Designing a minibinder against a pentapeptide repeat protein

The target is a pentapeptide repeat-containing protein from Enterobacteriaceae.

Target sequence: MNLNAKRQGAMPLSLQNTQRNTISDLNGLIENRQLVGLNIRGEKISAIIYRSNLSEISFRDICFSYLTLNRCCLENITFENCDMRNVCFSHSVVTKPIVFRGCQVAGMRLMNMHRRMFVFEECSGVGQILIA

Starting binder: DDEEDEYLDAARGLLTGVDYDAEPIKELYEQLIARVKDERTKEQFREIRKRLRRKIEAQARRRRR

In silico complex, binder last:
């Protein structure tokens, strides 16, 4: 019988530290992570996220002090009622559209990104997004 | 080292922020420079640090007015 000695984490020998945070602890320098199924609400976030996969993440009522997503794979990400002025998406791949609802996006930066994967609904400042 | 260049670019990106909380931004800077070993790259980080400090101080002054 399979006892409680099941090898947790042994199966992902190549998946070091890929277990998801079960929290909205999305602050600081984050690298080489799999971030899946996070619902983050009403927080201040200051983060630089590198070379990570983000999927099924919802940000609601967030004041981003600073956020950069660099060389990430992004899938099914939603921002609702957020201030995006200090947010930058850079060199990332978007496999499903990123949706912004009710956000202030003036000053948001898109660096080496395909902007057609960004969907804006009831947002202000879309014409002031910085694209390079 | 290409990775260290990316951390340097990230540090430069901190200068683009507006009206942000100083302490989390300082922490991000420290985490970035902690990844860097090349002394020439560290010197560039220190220049960014000076600019970031001035930016944060100017922000603090505006909030006091």

All structures and binding outcomes here come from computational prediction, not from measurement.

The first candidate, E6L/L28I, is predicted to be damaging relative to the parent, meaning the best design so far. In binder helix 1, E6 hydrogen-bonds to the target's Y50 and forms salt bridges with its R51 and R71, whereas leucine only packs against R71. In helix 2, isoleucine 28 keeps most of leucine's packing but loses the target's Y66. Either loss could matter.

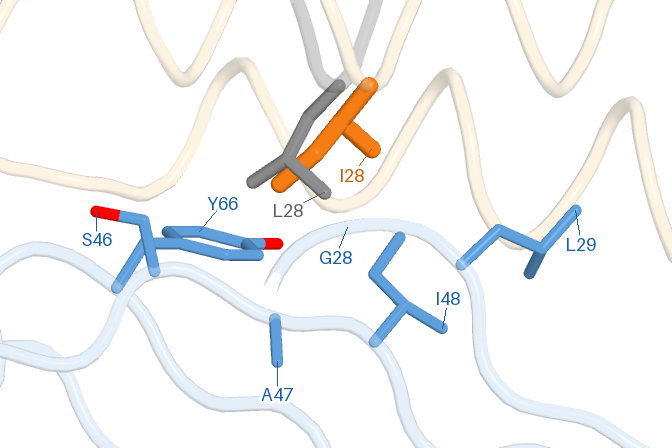
L28I beside target G28, S46, A47, I48 and Y66, with the old side chain gray, the new one orange and target residues blue. Throughout, dashed lines are the polar contacts of just the one model drawn; the text counts only contacts that most of the models share.

E3R/L28F is predicted to be severely damaging. No reliable bound arrangement emerges, so the new contacts are unknown. Binder E3 lies near the like-charged target E31, which would seem to suit arginine. L28, however, nestles against the target's G28, S46, A47, I48 and Y66, where a rigid aromatic ring may not fit.

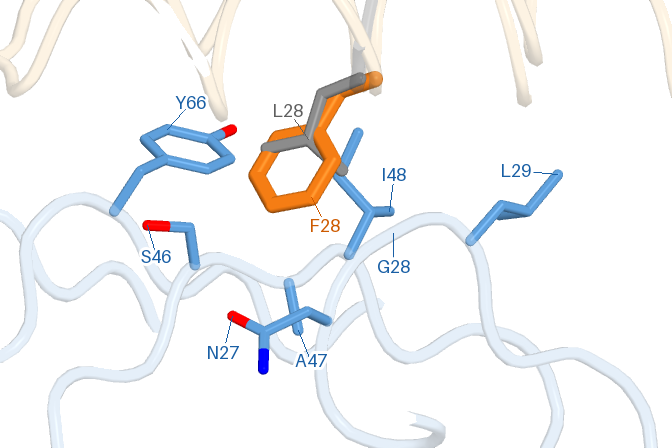
L28F with target G28, S46, A47, I48 and Y66.

For L32E/R35E, the prediction is heavy damage, with no dependable complex. In the parent, these helix 2 residues both pack on target L29, while L32 also touches target I48 and R35 pairs with target E31. Two glutamates would plausibly put charge on a nonpolar patch and turn an attraction into a repulsion.

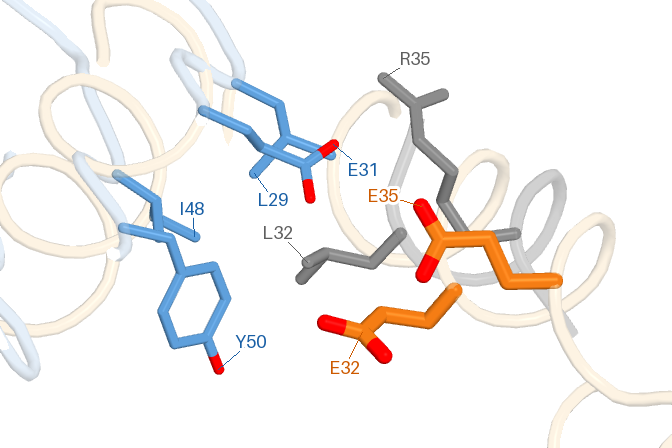
L32E/R35E laid onto the parent's pose, near target L29, E31 and I48.

T41I is predicted to be advantageous. Position 41, in helix 3, makes no lasting contact with the target as either residue, so the contacts do not explain the gain. The more hydrophobic isoleucine might support the binder's own fold. This candidate becomes the parent.

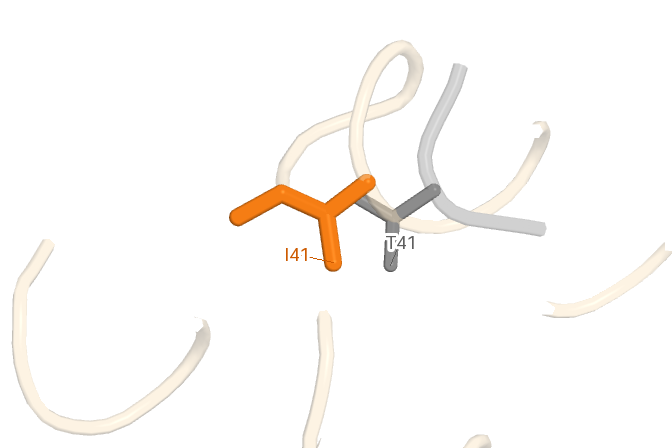
T41I, with no target residue close enough to be drawn.

E3L/L14M/L28Q is predicted to be very damaging, and its placement on the target is uncertain. The parent's E3 only grazes the target, but its L14 packs on target Y66 and its L28 on target G28, A47 and I48. Polar glutamine seems ill suited to that surface, though the three mutations cannot be separated.

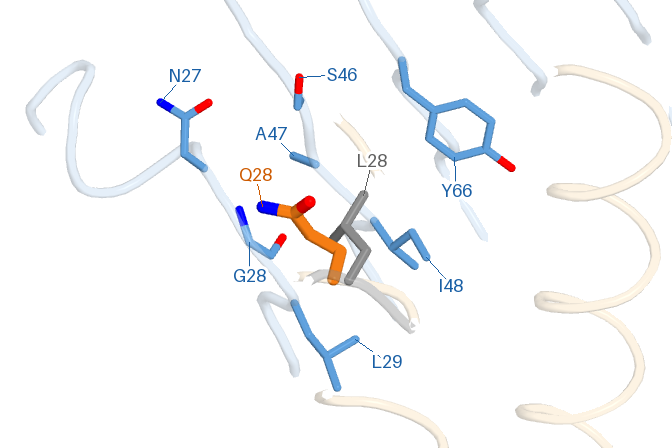
L28Q laid onto the parent's pose, near target G28, A47, I48 and Y66.

The single mutation I25F is predicted to be strongly damaging. Isoleucine 25, in helix 2, packs against target Y66, and with phenylalanine the model finds no convincing way to bind. Both are hydrophobic, so size or shape is the likely problem.

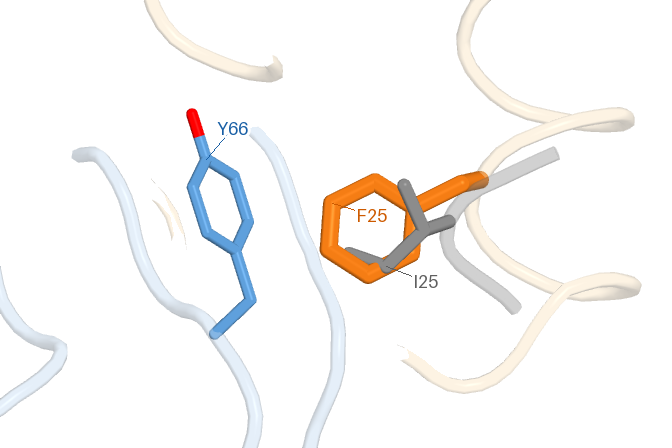
I25F next to target Y66.

With G13I/Q31W/R35T, the predicted damage is large and the binding mode unresolved. Binder G13 hydrogen-bonds through its backbone to target Y66, Q31 hydrogen-bonds to the backbone of target L29, and R35 forms a salt bridge with target E31. Bulky side chains could disturb the first two interactions, and threonine cannot make the third.

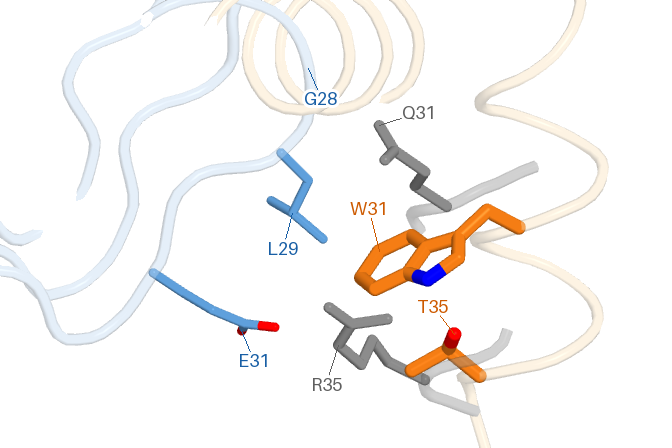
Q31W/R35T laid onto the parent's pose, near target G28, L29 and E31.

R35M alone is predicted to be damaging. Arginine packs on target L29 and pairs with target E31, but methionine only brushes them. Binder Y7 gains packing against E31, apparently without compensating. A long, uncharged chain thus seems a poor substitute for one that ends in a positive charge.

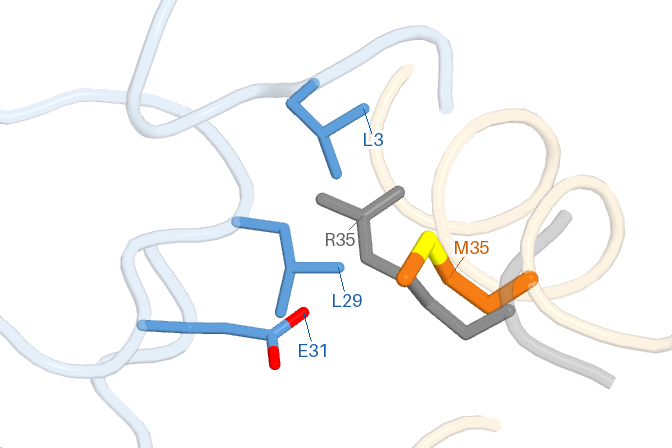
R35M near target L3, L29 and E31.

E6D/G17L is predicted to be highly damaging. Aspartate preserves the hydrogen bond to target Y50 and the salt bridge with target R71. Leucine 17, in the loop after helix 1, adds packing on target Y66 and N86, and binder E3 and L28 also gain packing. However, binder G13 and L14 both lose their backbone hydrogen bonds to Y66, which may outweigh these additions.

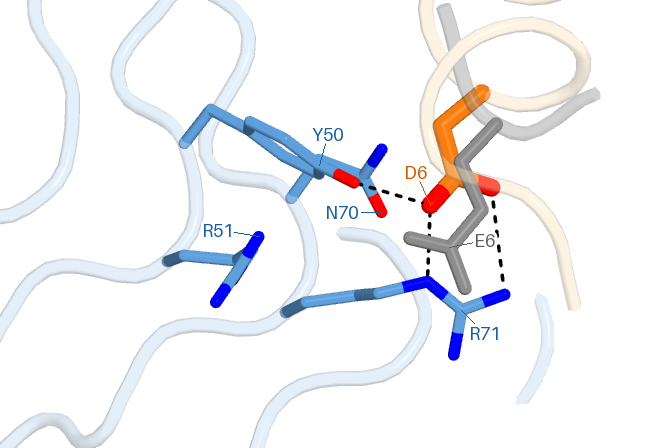
E6D with target Y50, R51, N70 and R71.

Severe damage is predicted for L14S, which yields no trustworthy complex. In the parent, L14 both packs on target Y66 and hydrogen-bonds to it through the backbone. Serine has the same backbone atoms, so the result suggests that leucine's nonpolar bulk helps hold this part of helix 1 in place.

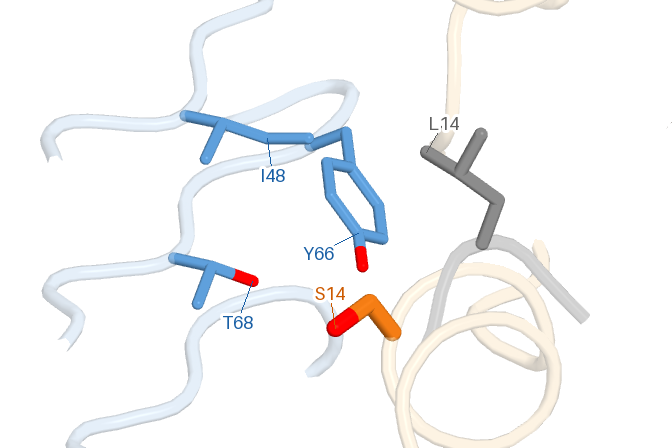
L14S laid onto the parent's pose, near target I48, Y66 and T68.

E6R is predicted to be very damaging, leaving the binder without a well-defined position. Glutamate 6 hydrogen-bonds to target Y50 and pairs with target R71. Arginine would bring a positive charge toward both R71 and the neighboring R51, making repulsion a likely cause.

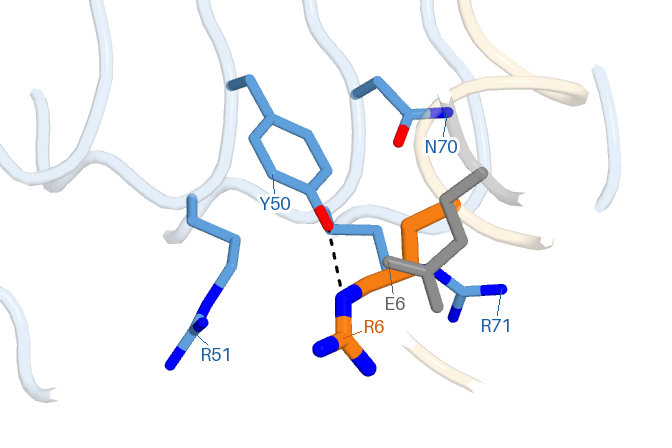
E6R facing target Y50, R51 and R71.

The combination D2Q/E6D/P24A is predicted to be advantageous. Aspartate 6 again retains glutamate's contacts, Q2 lightly touches target R71, and A24, in helix 2, gives up most of proline's packing on target S46. Elsewhere, binder A10 now packs on target I48 and binder L28 on target Y66, perhaps reflecting a snugger fit. No single mutation can take the credit, but the result casts suspicion on G17L in the earlier E6D/G17L pair. All three mutations pass into the new parent.

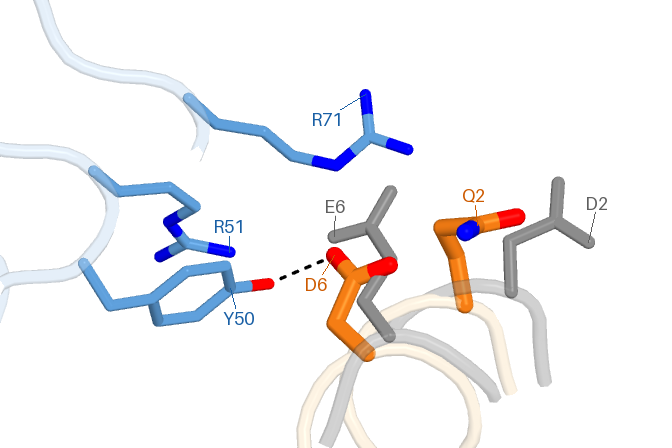
E6D and D2Q near target Y50, R51 and R71.

A10R/A24Q is predicted to be strongly damaging, and no credible complex forms in the model. The parent's A10 packs on target I48, while its A24 scarcely reaches target S46. Arginine at position 10 would place a charge against a nonpolar surface, not far from target R71. That is a plausible explanation, though glutamine may contribute.

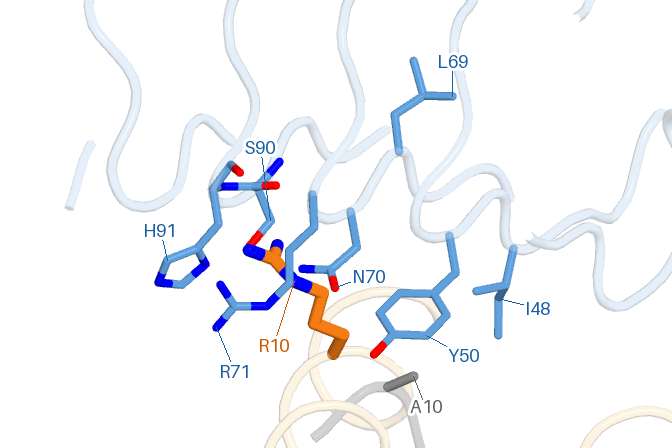
A10R laid onto the parent's pose, near target I48, Y50, N70 and R71.

For A10L/T16R, the predicted effect is advantageous. Leucine 10 extends alanine's contact with target I48 to Y50 and N70, suggesting room for a larger nonpolar group. At the end of helix 1, arginine 16 keeps threonine's packing on target R109, adds a backbone hydrogen bond to it and reaches target M111. These gains may offset the closeness of two positive charges. Either mutation could drive the improvement, and both are carried forward.

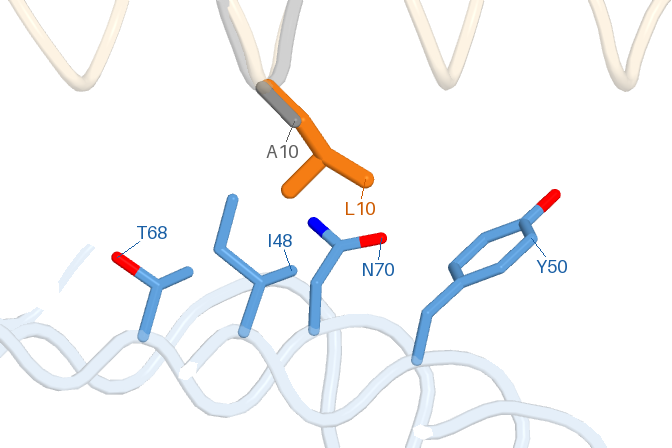
A10L among target I48, Y50, T68 and N70.

L15F/G17L/D38S is predicted to be damaging. Binder positions 15 and 38 have no consistent target contact before or after. Leucine 17 packs on target S65 and Y66, where glycine makes little contact. Meanwhile, binder L14 and V18 lose their backbone hydrogen bonds to target Y66 and N86, respectively, and binder D19 loses its salt bridge with target R85. The loop may be shifting to accommodate leucine.

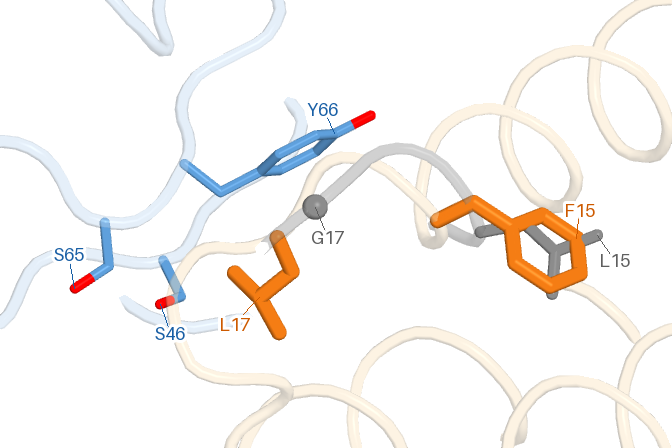
G17L and L15F near target S46, S65 and Y66, with the old binder laid onto the new pose.

G17L/Y20I is predicted to be damaging. Leucine 17 packs on target Y66 and N86, while isoleucine 20 loses tyrosine's faint contacts with target S65 and N86. Backbone hydrogen bonds disappear from binder G13 and L14 to Y66, and from binder D21 to S65. G17L is never tested alone, but every candidate containing it loses backbone hydrogen bonds, suggesting that glycine's small size or flexibility lets this region sit close to the target.

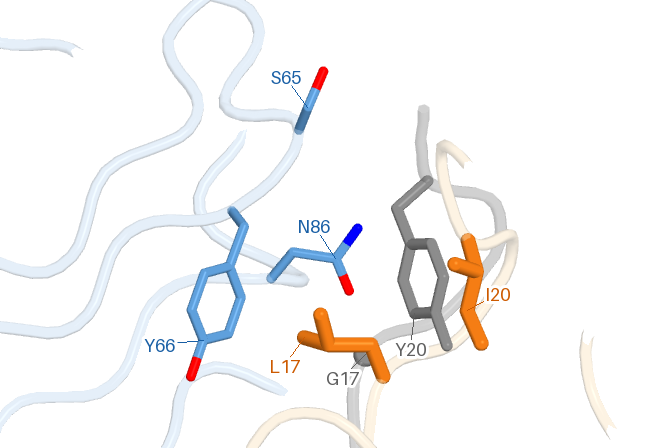
G17L and Y20I near target S65, Y66 and N86.

The best design overall carries D2Q/E6D/A10L/T16R/P24A/T41I. Its predicted binding is much better than the starting binder's, and its interface is modelled with confidence.

Final binder: DQEEDDYLDLARGLLRGVDYDAEAIKELYEQLIARVKDERIKEQFREIRKRLRRKIEAQARRRRR

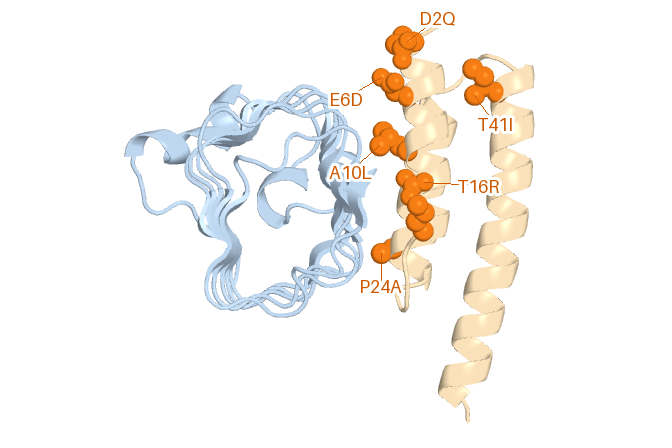
The whole final complex, with the target pale blue, the binder pale orange and side chains that differ from the start as orange spheres.

Against this target, the predictions favor an aliphatic center: binder L10, L14, I25, L28 and L32 covering the target's L29, I48, Y50 and Y66. Around it, they favor complementary charges, with an acid at binder position 6 facing target R71 and arginine at 35 facing target E31. The best model also pairs binder E3 with target R51 and binder D19 with target R85, and has binder Y7 and Q31 hydrogen-bonding to target E31 and L29. Glycines at 13 and 17 appear to suit the backbone hydrogen bonds to target Y66, N86 and S65. Arginine 16 and isoleucine 41 belong to the favored design, although the first is never tested alone and the second acts away from the interface.

The predictions disfavor a positive charge at binder position 6, loss of the charge at 35, a small polar residue at 14 and an aromatic ring at 25. Less certainly, because the mutations come in groups, they argue against replacing L28, putting charge at 10 or 32, and adding bulk at 17, where extra packing comes with lost backbone hydrogen bonds.